The target is the bacterial thiamine biosynthesis protein ThiS.

Target sequence: MITVKVNGKEENVKEGSTVQSVLDDKDVRTEMVAVELNGTLLSKEEFSERALNKGDALEFLYYMAGGLN

Starting binder sequence: GGAFNFLPGETYLIPQSDFEEIIDFFREVRGSEKLIEMVEGIMTDPEVHAGHPDEVIRELIEEAKREGIDEKRVRRHLRRVFERVRERVLRRLQ

Computed backbone of the complex, before any changes:
């Protein structure tokens, strides 16, 4: 288990967890969310490719106005 | 009224923690589950993608008013939250 911060709150996740695995565990639809990892906006491709490390900070962000463009 | 001066045509990315703060506020003022569901719908409902922050704020205020919640208190809280959202957009445009 490693400790990461998700949306400002500390959480324990298994080593080898990715952004996608956190989204799946929380039942968040990938197409509905943008994700910042340590302040940097990730591409959707990175959700399954980037393994999380101890101390990483994730923020989920949701679209409004023009999100369908 | 209560315009929040959001930039036309820009995509706004709103952190989940800001939505959770709004939900906590509505729980504190004893808002109905309908209000909670409206805020949660912003995060989960595909049709909300076309929504503009001003329209979302207006709908939340109107529902809170129907429930007897103090409009000025609701406007003040929502303005505080969405000013942070607007600042994020402005920083990206720099």
């Amino acid at each position: 288990m490693i400790t990461v911060k998700v949306n400002g709150k500390e959480e324990n996740v298994k080593e080898g967890s990715t952004v996608q695995s956190v989204l799946d565990d929380k039942d968040v639809r990938t197409e509905m969310v943008a994700v910042e990892l340590n302040g940097t906006l990730l591409s959707k491709e990175e959700f399954s490719e980037r393994a999380l490390n101890k101390g990483d900070a994730l923020e989920f962000l949701y679209y409004m106005a023009g999100g369908l463009n | 009224g209560g315009a929040f001066n959001f930039l036309p045509g820009e995509t706004y990315l709103i952190p989940q923690s800001d939505f959770e703060e709004i939900i906590d506020f509505f729980r504190e003022v004893r808002g109905s589950e309908k209000l909670i569901e409206m805020v949660e719908g912003i995060m989960t409902d595909p049709e909300v993608h076309a929504g503009h922050p001003d329209e979302v704020i207006r709908e939340l205020i109107e529902e809170a008013k129907r429930e007897g919640i103090d409009e000025k208190r609701v406007r003040r809280h929502l303005r505080r939250v969405f000013e942070r959202v607007r600042e994020r957009v402005l920083r990206r445009l720099q």

The structures and binding outcomes that follow are computed predictions, and none has been measured.

## Mutant 1: I14K and H52V

With I14K and H52V, the binder ranks far below the starting design, which is the first baseline. Its strand residue Ile14 forms a backbone hydrogen bond with target Tyr62 and rests against Met64, while its loop residue His52 grazes target Ala65. The mutant has no reliable bound model. A charge beside methionine may be costly, but neither mutation is tested alone.

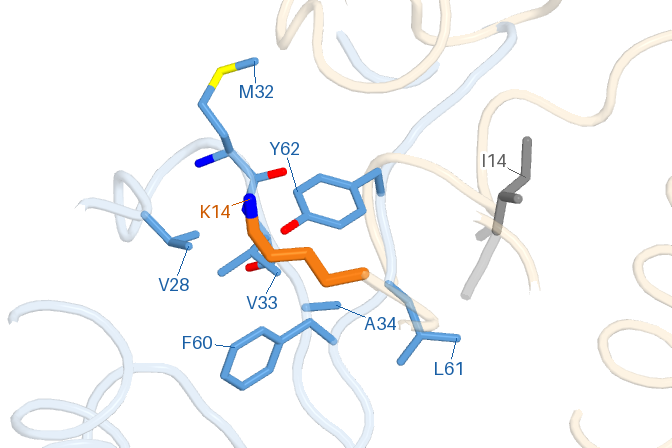
I14K overlaid on the baseline pose, with the old side chain gray, the new one orange and target residues, including Leu61 and Tyr62, blue. Dashes in these pictures mark polar contacts in a single prediction; the description keeps to bonds found in a majority of the models.

## Mutant 2: H52E

H52E is strongly disfavored by the calculation. Replacing this loop histidine with a negatively charged glutamate leaves the binder's placement uncertain. The histidine's slight contact with target Ala65 does not explain so large an effect.

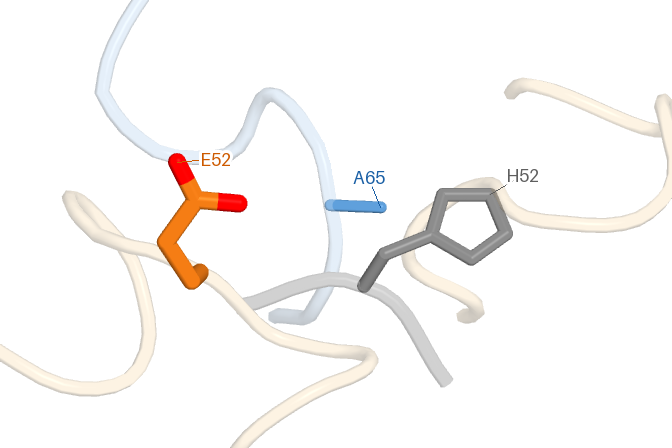
H52E overlaid on the baseline pose beside target Ala65.

## Mutant 3: A50F and D54S

Together, A50F and D54S leave the ranking about the same, and the baseline stays. Neither original helix residue touches the target consistently. The new phenylalanine only brushes target Ala65 and the serine finds no steady partner, so little changes at the interface.

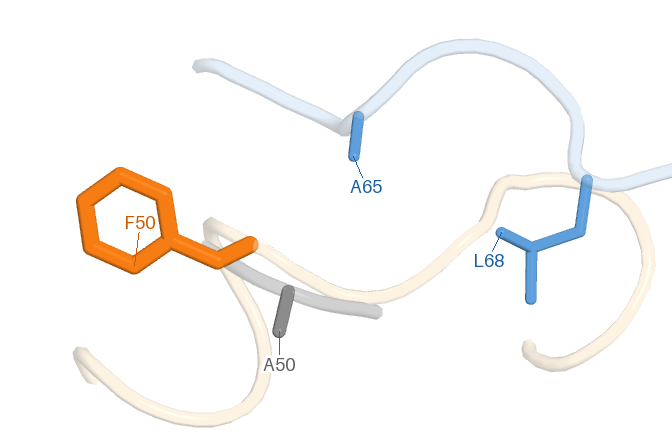
A50F with target Ala65 and Leu68.

## Mutant 4: P53V

P53V ranks higher and becomes the baseline. In the binder's fourth helix, Pro53 lies against target Met64 and Ala65. Valine keeps the Met64 contact, reaches Gly66 and forms a backbone hydrogen bond with Ala65. Proline has no amide hydrogen to donate, so supplying one plausibly explains the gain. Elsewhere, binder Arg92 gains a salt bridge to target Glu36.

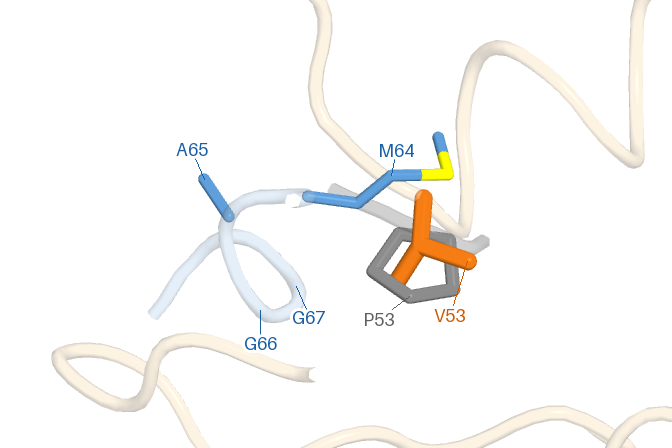
P53V with target Met64, Ala65, Gly66 and Gly67.

## Mutant 5: I14R and D45L

I14R with D45L ranks far lower, and the calculation gives no dependable complex. Binder Asp45 only skims target Met32, whereas binder Ile14 pairs with the target strand and contacts its Met64. As with lysine earlier, a charge at this hydrophobic position is a plausible cause, although D45L may contribute.

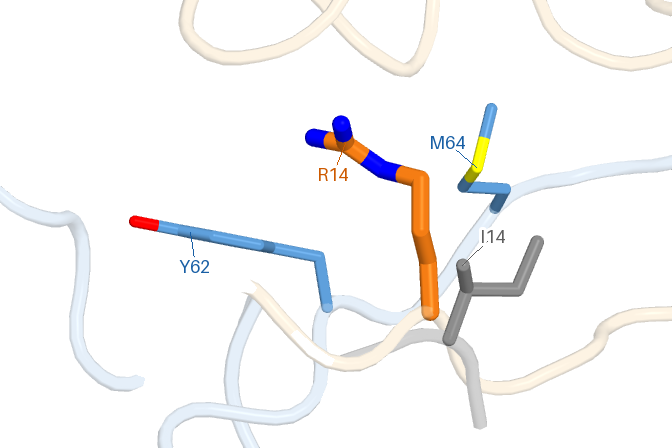
I14R with target Tyr62 and Met64.

## Mutant 6: L13W and P46W

The double mutant L13W and P46W drops far down the ranking. Binder Leu13 touches target Ala34, Leu41, Leu61 and Tyr63, and tryptophan retains all but Leu41. Binder position 46 still meets target Met32. The bulky rings may fit poorly, but such similar contacts do not reveal which mutation is responsible.

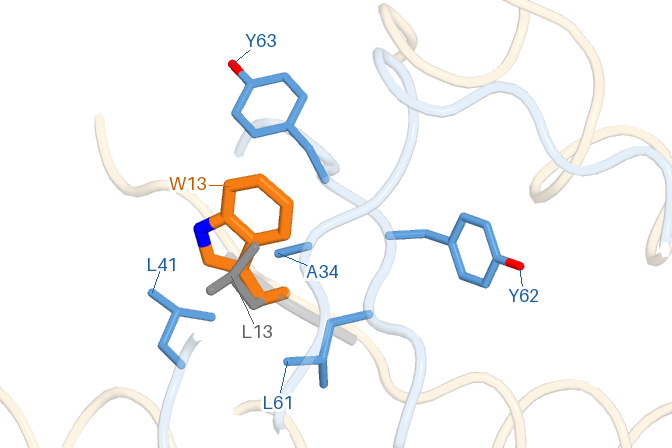
L13W with target Ala34, Leu41, Leu61 and Tyr63.

## Mutant 7: E10I and L13P

E10I with L13P is favored, and both mutations enter the baseline. Binder position 10 keeps its backbone hydrogen bond to target Gly66. Binder Pro13 holds target Leu61 and Tyr63 but gives up Ala34 and Leu41. Meanwhile, binder His49 gains contact with target Tyr62, and binder Thr11 leaves target Tyr63. Proline might steady the strand between the hydrogen-bonding positions 12 and 14, but the credit cannot be divided between the mutations.

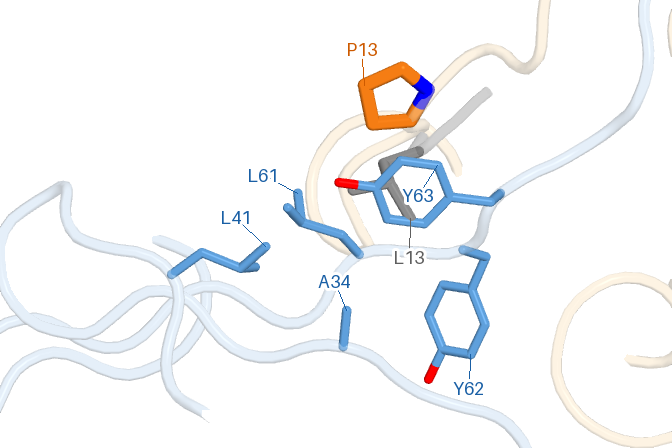
L13P with target Ala34, Leu41, Leu61 and Tyr63.

## Mutant 8: Y12R and V56L

Combining Y12R and V56L lowers the ranking sharply. Binder Tyr12 pairs its backbone with target Met64 and covers Gly66, and binder Val56 also presses on that methionine. The mutant cannot be placed with confidence. Either losing the aromatic ring or crowding the methionine with a larger leucine could be responsible.

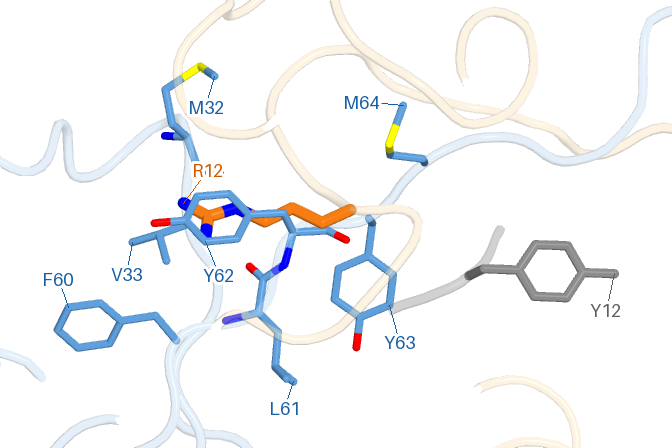
Y12R overlaid on the baseline pose, with target residues including Tyr62, Tyr63 and Met64.

## Mutant 9: E55A

E55A ranks about level with the baseline and is not kept. Binder Glu55 leans on target Leu68, a contact the shorter alanine loses. That contact therefore seems to add little to predicted binding.

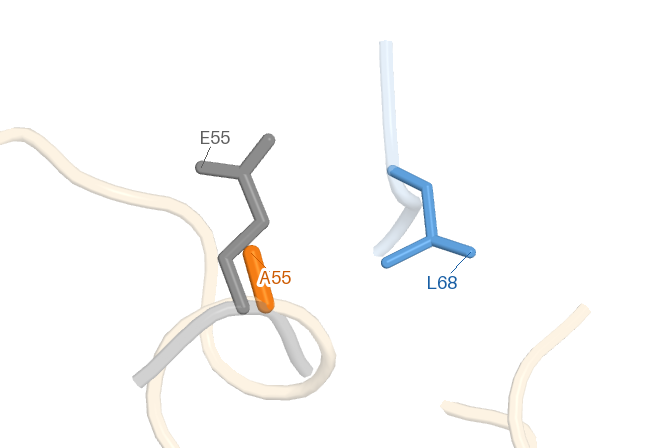
E55A beside target Leu68.

## Mutant 10: L7E and V53P

L7E with V53P is heavily disfavored. Binder position 7 makes only glancing contact with target Gly66 before and after, and loses a similar touch on Gly67. Binder Pro53 sits against target Met64 and Ala65 but lacks valine's backbone hydrogen bond. Binder Phe6 also loses its backbone bond to target Gly67, and binder His52 parts from target Ala65. Mutant 4 makes the proline the main suspect.

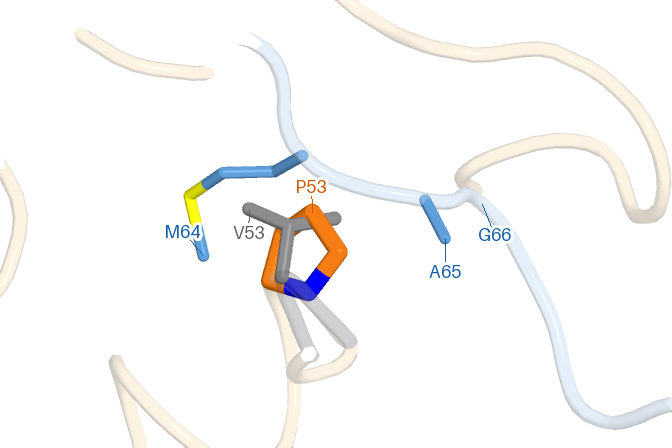
V53P with target Met64, Ala65 and Gly66.

## Mutant 11: F19Y and E20Q

A binder carrying F19Y and E20Q ranks much lower. In its first helix, either ring at position 19 contacts target Tyr62, but neutral glutamine loses the salt bridge from binder Glu20 to target Lys9. The cost may come from the missing charge, from placing a hydroxyl in a packed site, or from both.

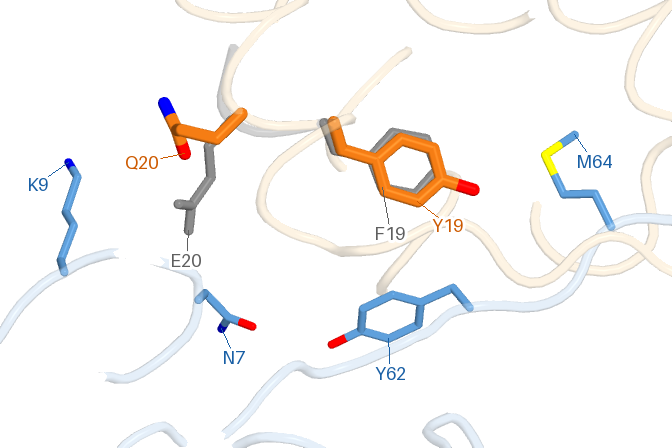
F19Y and E20Q with target Asn7, Lys9, Tyr62 and Met64.

## Mutant 12: I42V

I42V leaves the ranking essentially unchanged, so isoleucine stays. Both side chains reach target Met64 from the binder's second helix, suggesting that a slightly smaller branched hydrophobic residue serves equally well here.

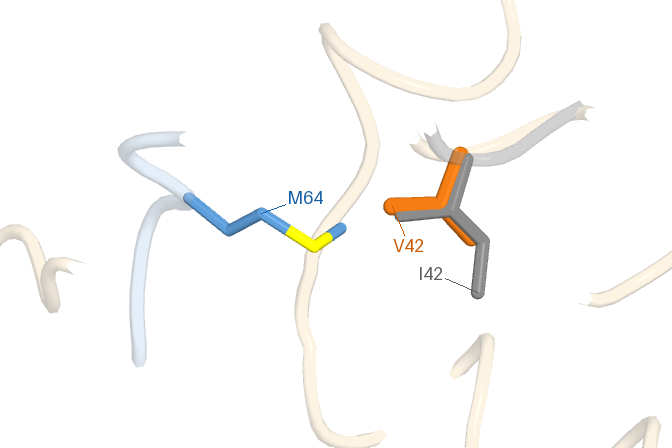
I42V beside target Met64.

## Mutant 13: V53P

On its own, V53P ranks far below the baseline. Proline touches target Met64, Ala65 and Gly66, yet the backbone hydrogen bond to Ala65 disappears again. Binder Pro8 and His52 lose contact with target Gly67 and Ala65, respectively, while binder Phe6 gains target Gly66. With L7E absent, the loss belongs to position 53, where added packing apparently cannot replace the hydrogen bond.

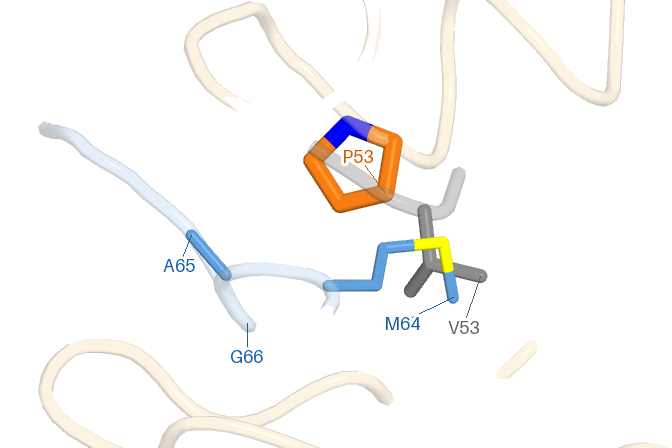
V53P alongside target Met64, Ala65 and Gly66.

## Mutant 14: S17A and E20P

S17A and E20P together are strongly disfavored, and no trustworthy bound model emerges. Binder Ser17 hydrogen-bonds to target Glu59 through both backbone and side chain, and binder Glu20 pairs with target Lys9. Alanine removes the hydroxyl, while proline removes the charge and may distort the helix. Any of these could account for the drop.

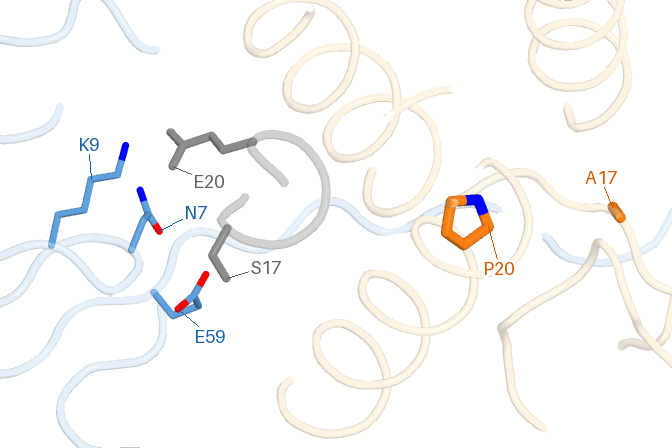
S17A and E20P overlaid on the baseline pose, with target Asn7, Lys9 and Glu59.

## Mutant 15: G9Y and P13V

With G9Y and P13V, the ranking falls steeply. Binder Tyr9 settles against target Gly66, and binder Val13 retains target Leu61 and Tyr63. Neighboring contacts shift: binder residues 10 to 12 gain interactions, but binder Phe6 and Pro8 lose target Gly67, and binder Pro15 loses target Leu61. Glycine and proline both have unusual backbone preferences, so replacing them may reshape this segment unfavorably.

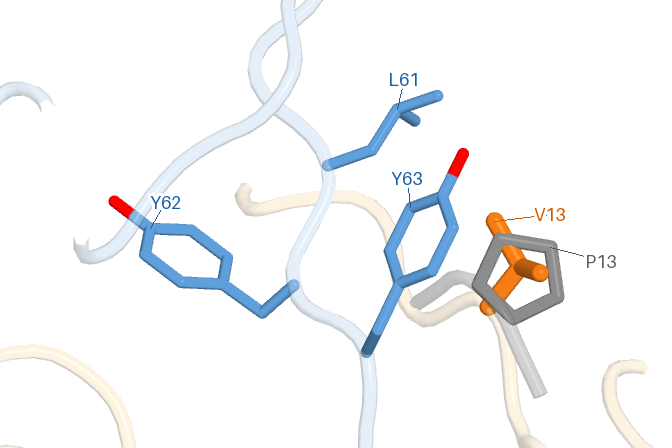
P13V with target Leu61, Tyr62 and Tyr63.

## Mutant 16: E20D and E55V

E20D with E55V makes no appreciable difference, and neither is kept. The shorter binder Asp20 loses the salt bridge and merely grazes target Asn7 and Lys9, while binder Val55 still contacts target Leu68. Unless valine compensates, the salt bridge seems dispensable, which cautions against blaming its loss alone for mutants 11 and 14.

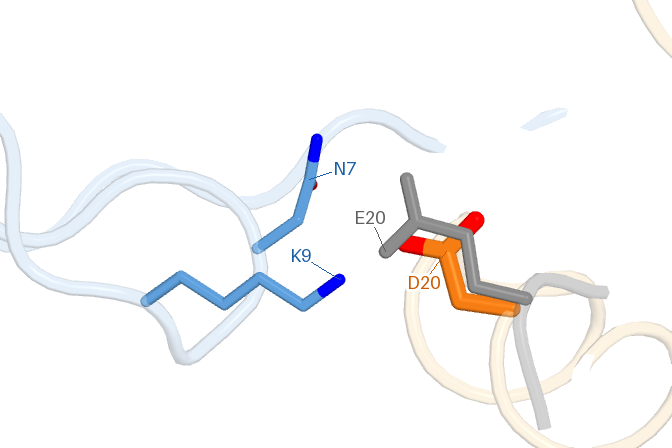
E20D with target Asn7 and Lys9.

## Mutant 17: P13L and H52P

The pair P13L and H52P roughly ties with the baseline, which stands. Binder Leu13 regains target Ala34, and binder Phe6 and Thr11 pick up target Gly66 and Tyr63, respectively. Binder Pro52 keeps target Gly67 but loses Ala65 and Leu68. Gains and losses may cancel, but neither Pro13 nor His52 appears indispensable to the binder.

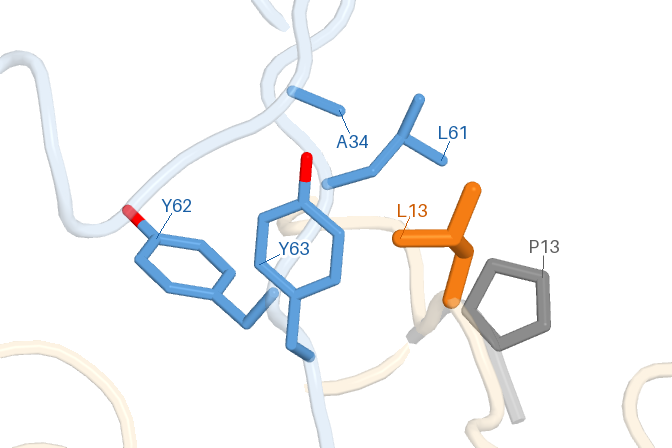
P13L with target Ala34, Leu61 and Tyr63.

## Mutant 18: F19L and H49Q

F19L with H49Q is strongly favored and becomes the baseline. Binder Leu19 preserves the contact with target Tyr62. Binder His49 touches target Met32 and Tyr62 and hydrogen-bonds to the backbone of Tyr63, whereas glutamine both rests on Met32 and bonds to its backbone. The flexible amide may find better hydrogen-bond geometry, or leucine may fit better than a ring; the mutations are not tested separately.

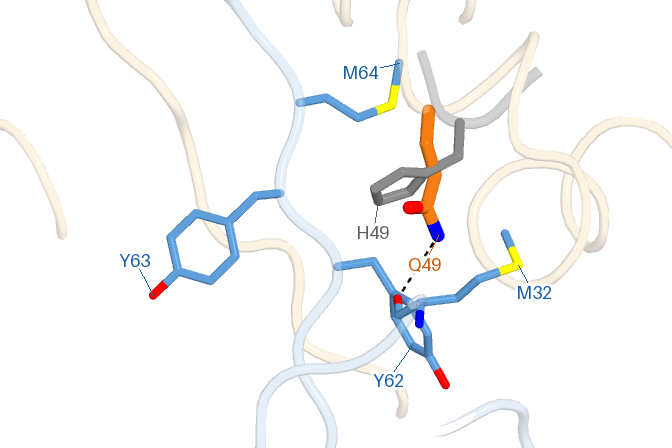
H49Q with target Met32, Tyr62, Tyr63 and Met64.

## What ThiS wants from a binder

Mutant 18 is the best design overall. It carries E10I, L13P, F19L, H49Q and P53V, ranks far above the start and has a confidently predicted interface.

Final binder sequence: GGAFNFLPGITYPIPQSDLEEIIDFFREVRGSEKLIEMVEGIMTDPEVQAGHVDEVIRELIEEAKREGIDEKRVRRHLRRVFERVRERVLRRLQ

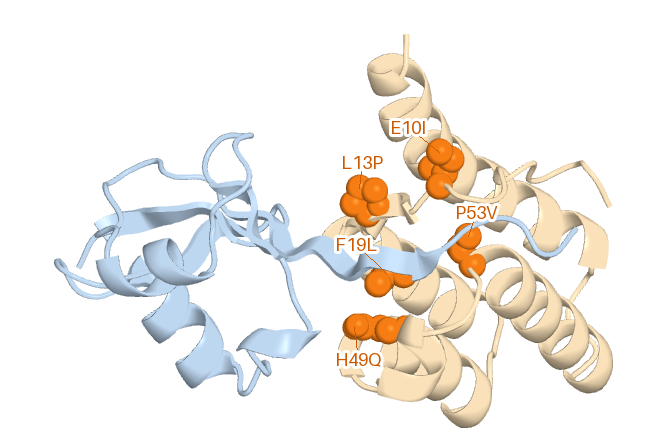
The final complex, with the target pale blue, the binder pale orange and side chains that differ from the start as orange spheres.

The predictions favor a binder that pairs backbone to backbone with the target: binder positions 10, 12, 14 and 16 bond to target Gly66, Met64, Tyr62 and Phe60, respectively. The clearest single preference is at binder position 53, where valine extends this pairing to target Ala65.

Hydrophobic side chains surround these bonds. Binder Ile14, Val53, Val56 and either isoleucine or valine at 42 gather around target Met64. Binder Leu19 and Met43 meet target Tyr62, and proline or leucine at binder position 13 covers target Leu61 and Tyr63. Polar residues complete the favored interface, with binder Ser17 bonding to target Glu59, binder Arg88 to target Glu36, and binder Gln49, favored together with Leu19, to the backbone of target Met32.

The predictions argue most directly against proline at binder position 53 and glutamate at 52. On the weaker evidence of paired mutations, they also disfavor positive charges at 12 or 14, tryptophans at 13 and 46, and the combinations G9Y with P13V, F19Y with E20Q, and S17A with E20P.